The binder, a nanobody, covered a largely helical surface of bacterial ribosomal RNA small subunit methyltransferase A, where hydrophobic side chains lay among charged and polar ones and adjoining loops completed the site. All structures and binding effects described here were predicted by computation, and none was measured.

Target sequence: MKAKKSYGQHFLVNESLARSIADAAIELSDKYPVLEIGPGKGVLTKYFYEKGMRFKSVESDLDMIEYLQSTFPDIDMHLIFKDILKLDLNDVFDEEFVLFGNFPYNISSQILFKMLDYKNKIPIMIGMFQKEVAERIIAFPGNKDYGILSVLVQAYYTGKIIFRVKPGSFNPPPRVDSAVIKLERKDKLTLDCNESLFKTIVKSTFNKRRKMIRNTLKSLIDDDEVLKDDFFTKRPEQLSLDDFVDLTNKIEPFISFK

Starting nanobody sequence: DVQLVESGGGLVQPGGSLRLSCAASGFTENIFDMGWFRQAPGKEREFIGAIIWRFGVTYYAISERGRFTISRDNSKNTLYLQMNSLRPEDTAVYYCAAETFSSLLEPNGGDYQYWGQGTLVTVSS

Computed backbone of the complex, before any changes:
Amino acid sequence: MKAKKSYGQHFLVNESLARSIADAAIELSDKYPVLEIGPGKGVLTKYFYEKGMRFKSVESDLDMIEYLQSTFPDIDMHLIFKDILKLDLNDVFDEEFVLFGNFPYNISSQILFKMLDYKNKIPIMIGMFQKEVAERIIAFPGNKDYGILSVLVQAYYTGKIIFRVKPGSFNPPPRVDSAVIKLERKDKLTLDCNESLFKTIVKSTFNKRRKMIRNTLKSLIDDDEVLKDDFFTKRPEQLSLDDFVDLTNKIEPFISFK
Amino acid sequence: DVQLVESGGGLVQPGGSLRLSCAASGFTENIFDMGWFRQAPGKEREFIGAIIWRFGVTYYAISERGRFTISRDNSKNTLYLQMNSLRPEDTAVYYCAAETFSSLLEPNGGDYQYWGQGTLVTVSS
Repeated sequence: MKAKKSYGQHFLVNESLARSIADAAIELSDKYPVLEIGPGKGVLTKYFYEKGMRFKSVESDLDMIEYLQSTFPDIDMHLIFKDILKLDLNDVFDEEFVLFGNFPYNISSQILFKMLDYKNKIPIMIGMFQKEVAERIIAFPGNKDYGILSVLVQAYYTGKIIFRVKPGSFNPPPRVDSAVIKLERKDKLTLDCNESLFKTIVKSTFNKRRKMIRNTLKSLIDDDEVLKDDFFTKRPEQLSLDDFVDLTNKIEPFISFK
Repeated sequence: DVQLVESGGGLVQPGGSLRLSCAASGFTENIFDMGWFRQAPGKEREFIGAIIWRFGVTYYAISERGRFTISRDNSKNTLYLQMNSLRPEDTAVYYCAAETFSSLLEPNGGDYQYWGQGTLVTVSS
């Protein structure tokens, strides 16, 4: 079975590492079922299957579905043949679940936004990403990797890298290092601000990275006096999540004018 | 190949209306954000407004608030700009721009990656 470029396939071949990654989800299996995205040849899937866990695996590549069916007896009850981006995750489990996988790198950001859409049902995500993407997801203010994705994910989840993975652990090897992250949902699923405006401000300010937020907000705000506060001399990469919440609340009266 | 094609420009009298369209095609990834810009002769390109496609949220530059309306047809990957009460100062080439989800993974994420060729709007009596 050869990896397909259109699916972003890199098959994990390091068995010791595969076991360690699967164990991160297995230790949660008494509490939560697992939704695996992109089982591929079942390198991680087999540990769930052999353990008799409650799990489902979603796969859009028919060749991979057929391979899994030929390799694992009775695996059909665990398989969902569908594009993860089109799957309604409310239809998978009636309860909260762990989102898990070696994610196709070409849709990594879309999988993260899928998680955010279903945050009420996903207390934990364990996923493999390109290293730079993983670092961006968990980056703090002031770090060169900190950006829109960092703020939007960290609004509702905290995260850490739990494994670093070299290209030699895959076939075919990717051009860059990989990392497995664990994202844990925060207790509070809302922000103390207008969330639509929050997303607008985060997007608008990061469009002009390295510029003072005063400069980027001038086109959106009616009142120049509010922008004179020293706070507005900061750049977006310097603002914490709490700073963005505070910013959103501070400028809301001036944006919703008229 | 990714394309953004603006249409609906033309000559209109002051006080008139135009509706611009931007058809997106050839995208292998879902669109995250689309926006409208314009550039008048001798001036810098100016932001008009955008829709964050993922969230369905629209926002506008303050100078265009109330006269211009952005909408979309999600099934056709088409962005619209309804322009009312047009003034001679609105004369410009109007550009559509788009950003996909993959751009959010780049160090400079949040910038528009794709731009159309533009459509000319002339407001003159």

Residues are numbered sequentially along each chain, without an antibody numbering scheme. Each candidate changed the binder in its running best form, initially the starting design.

The first candidate, Y112N, replaced a CDR3 tyrosine that only grazed the target's Lys203. The calculation strongly disfavored it. No reliable binding pose emerged, a result that so light a contact did not explain; the ring may have supported the loop's shape.

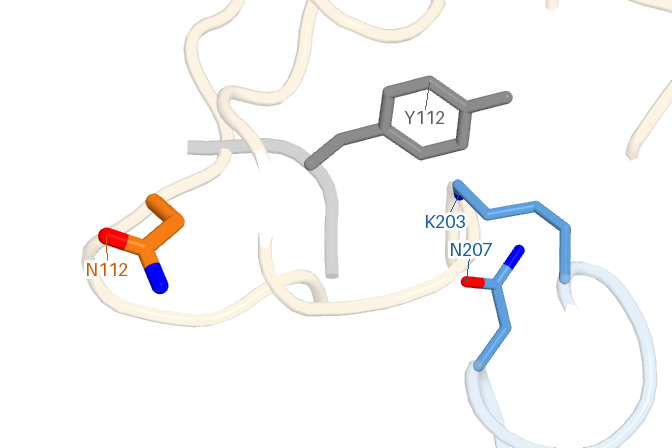
Y112N laid onto the earlier pose, with the old side chain in gray, the new one in orange and target Lys203 and Asn207 in blue. The close-ups each come from a single predicted structure, whose polar contacts are dashed; only those that persist from model to model count as bonds in the text.

F55V+L105N altered a CDR2 phenylalanine resting on target Phe113 and Lys199, and a CDR3 leucine that lay against target Val133 and hydrogen-bonded through its backbone to Arg136. The result was a predicted loss. The binder could not be placed with confidence, perhaps because both changes removed hydrophobic surface.

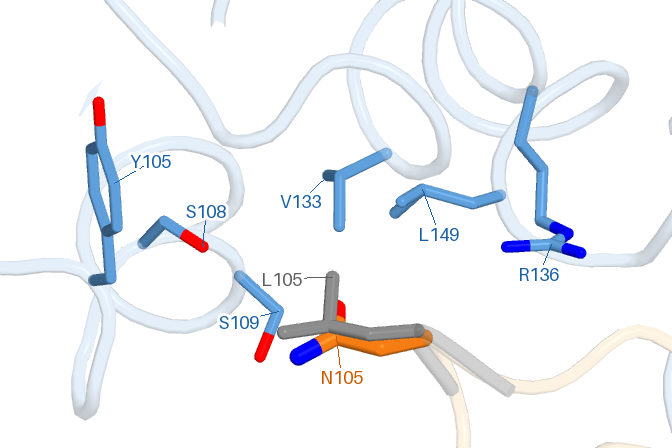
L105N beside target Tyr105, Val133 and Arg136.

F101S+G110E lay within CDR3, where Phe101 packed against target Gln110 and Phe113 and made a backbone hydrogen bond to Ser109, while Gly110 brushed target Asn207. The pair was expected to hurt badly. The pose became uncertain, and either the missing ring or a charged side chain in glycine's place could have been responsible.

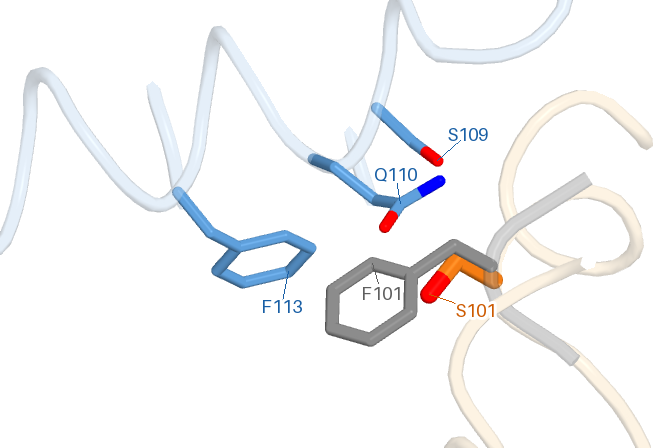
F101S beside target Ser109, Gln110 and Phe113.

N108P replaced a CDR3 asparagine in marginal contact with target Arg209. It was favored by the calculation and became the running best. The proline settled against target Gly147 and Phe206, probably contributing both nonpolar surface and a stiffer loop backbone.

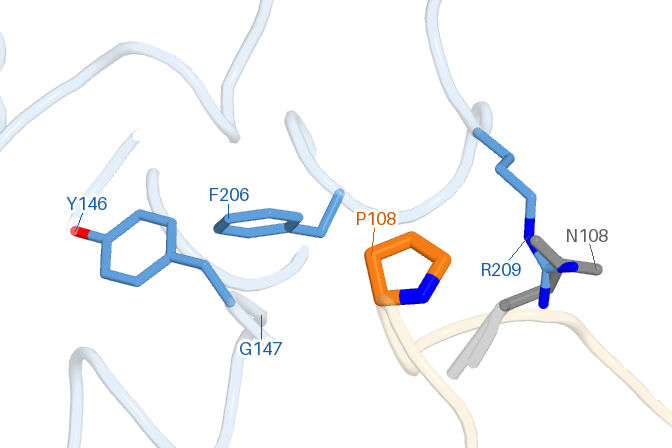
N108P near target Gly147, Phe206 and Arg209, with the old binder laid onto the new pose.

I52N+D111M changed a CDR2 isoleucine packed against target Lys203 and a CDR3 aspartate that scarcely reached target Arg209. A large loss was predicted. No dependable pose remained. Asparagine may have suited the lysine's hydrocarbon stem poorly, or a negative charge may have been useful near this basic surface.

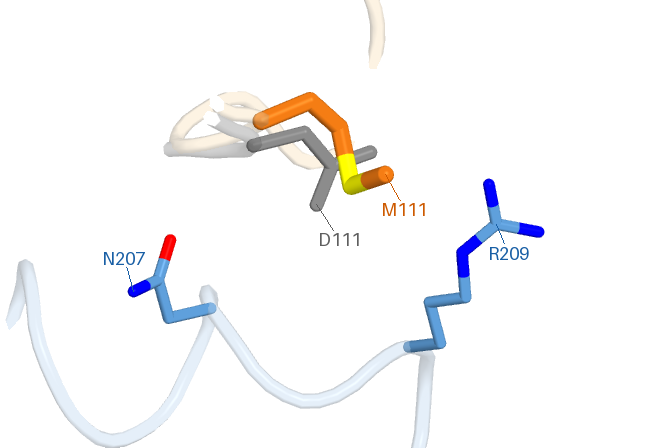
D111M near target Asn207 and Arg209.

In R54H+E106Q, the original CDR2 arginine formed a salt bridge with target Asp117 and a hydrogen bond to the Phe113 backbone, while CDR3 Glu106 skimmed target Arg136. The pair was predicted to be helpful and was carried forward. His54 packed against target Phe113 and hydrogen-bonded to Asp117, whereas Gln106 stayed peripheral. Binder Ile52 gained contact with target Lys199, and binder Tyr59 left target Leu220. A polar ring plausibly suited a site that was both aromatic and acidic.

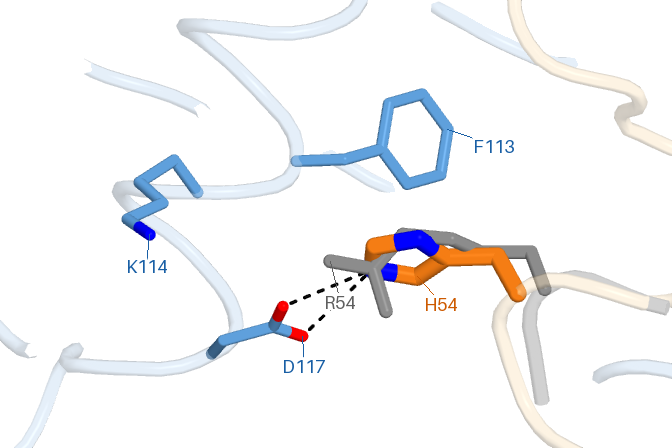
R54H beside target Phe113, Lys114 and Asp117.

H54R removed that histidine from target Phe113 and Asp117 while keeping binder Gln106. The calculation disfavored it, so histidine stayed. Arginine recovered its salt bridge and hydrogen bond, but binder Ile52 lost target Lys199. This single change isolated the preference for histidine and suggested that packing outweighed a charge pair here.

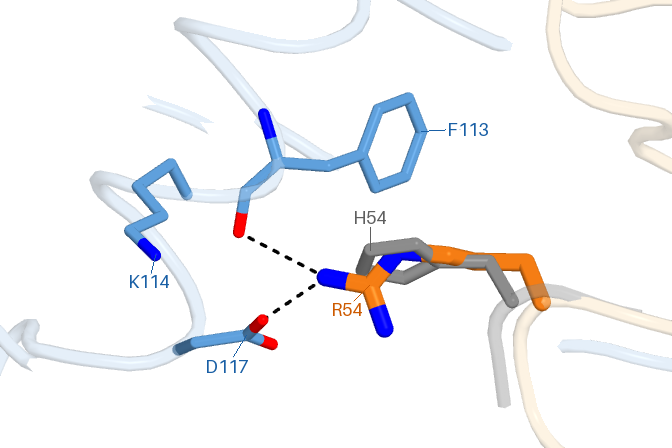
H54R beside target Phe113, Lys114 and Asp117.

S102L+Q113N changed two CDR3 residues, neither in persistent contact with the target. It brought a predicted gain and became the running best. Binder Leu102 and Leu105 both met the target's Tyr105, while binder Tyr59 regained target Leu220 and binder Pro107 reached target Arg136. Since Asn113 remained out of contact, hydrophobic packing around the leucine was the likelier cause, although neither change was tried alone.

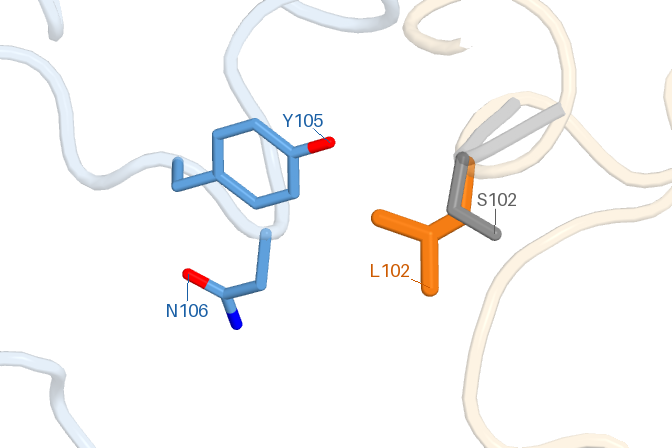
S102L beside target Tyr105 and Asn106.

V57I+G110D altered a CDR2 valine resting on target Ser196 and the CDR3 glycine, now lightly touching target Ile148, Lys203 and Phe206. The pair was predicted to be harmless but offered no advantage and was not kept. Ile57 additionally reached target Lys199, and Asp110 formed a salt bridge with target Arg210. These gains may have been offset as binder Leu104 lost target Ile148 and binder Pro107 lost target Arg136 and Asp145.

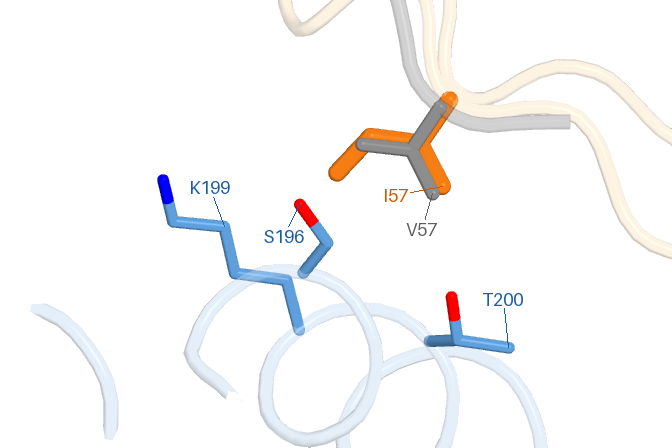
V57I beside target Ser196, Lys199 and Thr200.

Y59R+G109A replaced a CDR2 tyrosine lying against target Thr200 and Leu220, and a CDR3 glycine grazing target Ile148 and Phe206. It was predicted to be very harmful. The complex could not be modelled confidently. Arginine may have been repelled by nearby target lysines, or alanine may have crowded the loop.

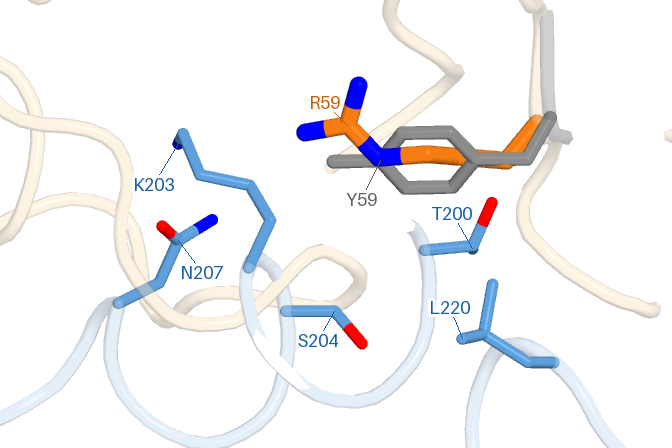
Y59R laid onto the earlier pose near target Thr200, Lys203 and Leu220.

N30L+Y112N changed a CDR1 asparagine that packed against and hydrogen-bonded to target Gln110, together with the tyrosine bordering target Lys203. The predicted loss was large. Leu30 only brushed target Asn106 and Gln110, Asn112 hardly reached target Lys208, and other contacts were both gained and lost. Leucine's side chain could not supply the hydrogen bond, but the earlier result for Y112N alone left its share of the harm unclear.

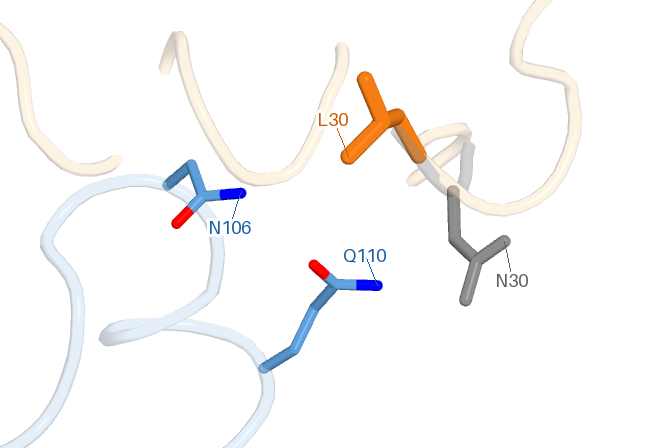
N30L beside target Asn106 and Gln110.

H54R+P108V replaced the histidine at target Phe113 and Asp117, and the proline, which now rested on target Phe206 and shared a backbone hydrogen bond with Ile148. It was heavily disfavored by the calculation. Arg54 paired with target Asp117, but Val108 made no lasting contact. The loss exceeded that of H54R alone, suggesting a cost for removing proline, although the two backgrounds differed.

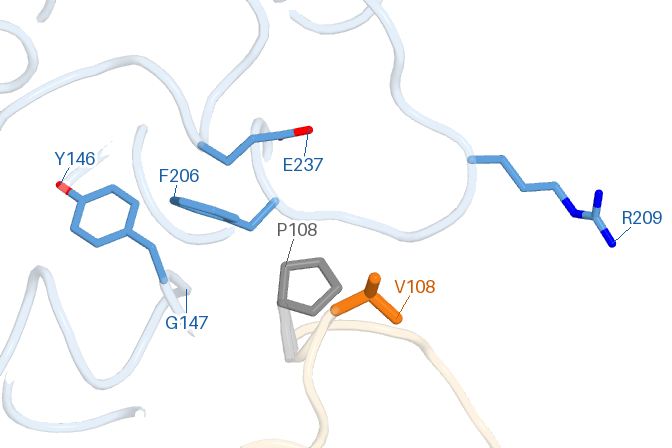
P108V near target Gly147, Phe206 and Glu237.

L105A+Y112L shortened the leucine nestled among target Tyr105, Ser108, Ser109 and Val133, and replaced the tyrosine at the edge of target Lys203. It was expected to hurt considerably. Ala105 kept only the backbone hydrogen bond to target Arg136, Leu112 had no stable contact, and binder Leu102 lost target Tyr105. Disruption of this hydrophobic cluster was a plausible cause, inseparable from the loss of Tyr112.

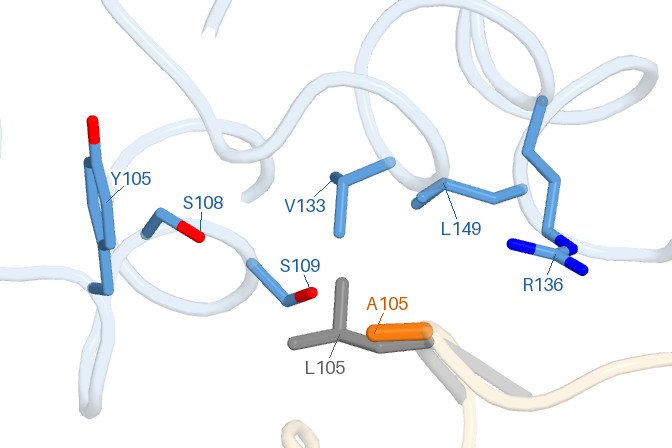
L105A among target Tyr105, Ser108, Ser109, Val133 and Arg136.

F55V changed only the CDR2 phenylalanine, which now lay against target Phe113, Leu152 and Lys199. A large predicted loss followed. Valine held no steady contact, and binder Ile52 slipped from target Lys203. The shorter, branched side chain apparently could not reach the surface that the ring had covered.

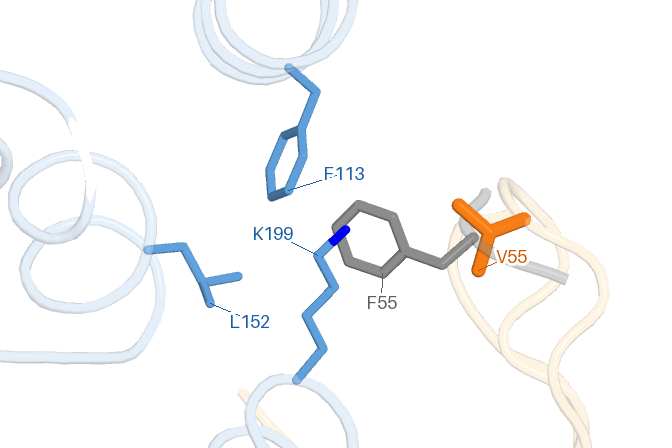
F55V near target Phe113, Leu152 and Lys199.

E99Y replaced a CDR3 glutamate that formed a salt bridge with target Lys203. It was expected to help and was kept. Tyr99 packed against target Ile148 and Lys203, binder Phe32 reached target Ile148 and Leu152, and binder Asn30 gained a hydrogen bond to the target's Asn106 backbone. Binder Ile52, Tyr59 and Phe101 each gave up an interaction. Broader hydrophobic packing probably outweighed these losses, especially as binder Asp33 still paired with the lysine's charge.

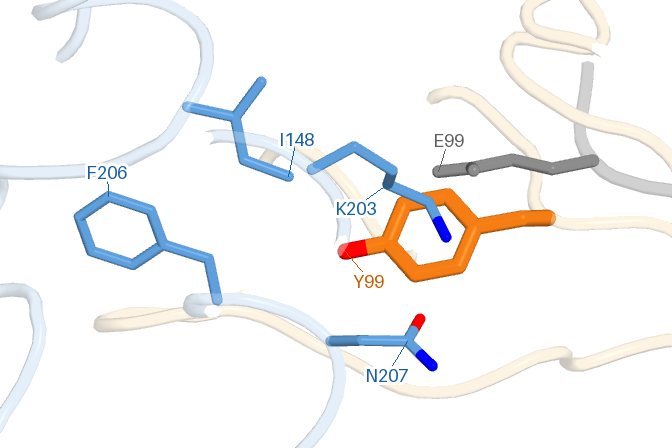
E99Y beside target Ile148, Lys203 and Phe206.

This candidate was the best overall. It carried R54H+E99Y+S102L+E106Q+N108P+Q113N, had a confidently predicted interface, and was strongly favored over the start by the calculation.

Final nanobody sequence: DVQLVESGGGLVQPGGSLRLSCAASGFTENIFDMGWFRQAPGKEREFIGAIIWHFGVTYYAISERGRFTISRDNSKNTLYLQMNSLRPEDTAVYYCAAYTFLSLLQPPGGDYNYWGQGTLVTVSS

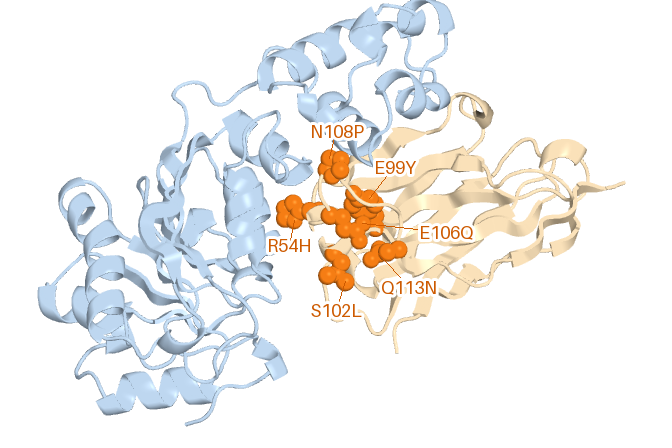
The final complex, with the target in pale blue, the binder in pale orange and side chains that differ from the start as orange spheres.

Taken together, the predictions favored rings against the target's Phe113, Ile148, Leu152 and the stems of Lys199 and Lys203. In the binder, single changes supported histidine at 54, phenylalanine at 55 and tyrosine at 99, along with proline at 108 against target Phe206 and tyrosine at 112, which hydrogen-bonded to target Lys203 in the final model. Combined changes gave less direct support for hydrophobic side chains at 52, 101, 102 and 105 and for tyrosine at 59. Binder Asn30 and Asp33 provided polar partners for target Gln110 and Lys203. The predictions argued against shrinking the large packing residues or making them small and polar, and against choosing a salt bridge at 54 or 99 where a ring could pack instead.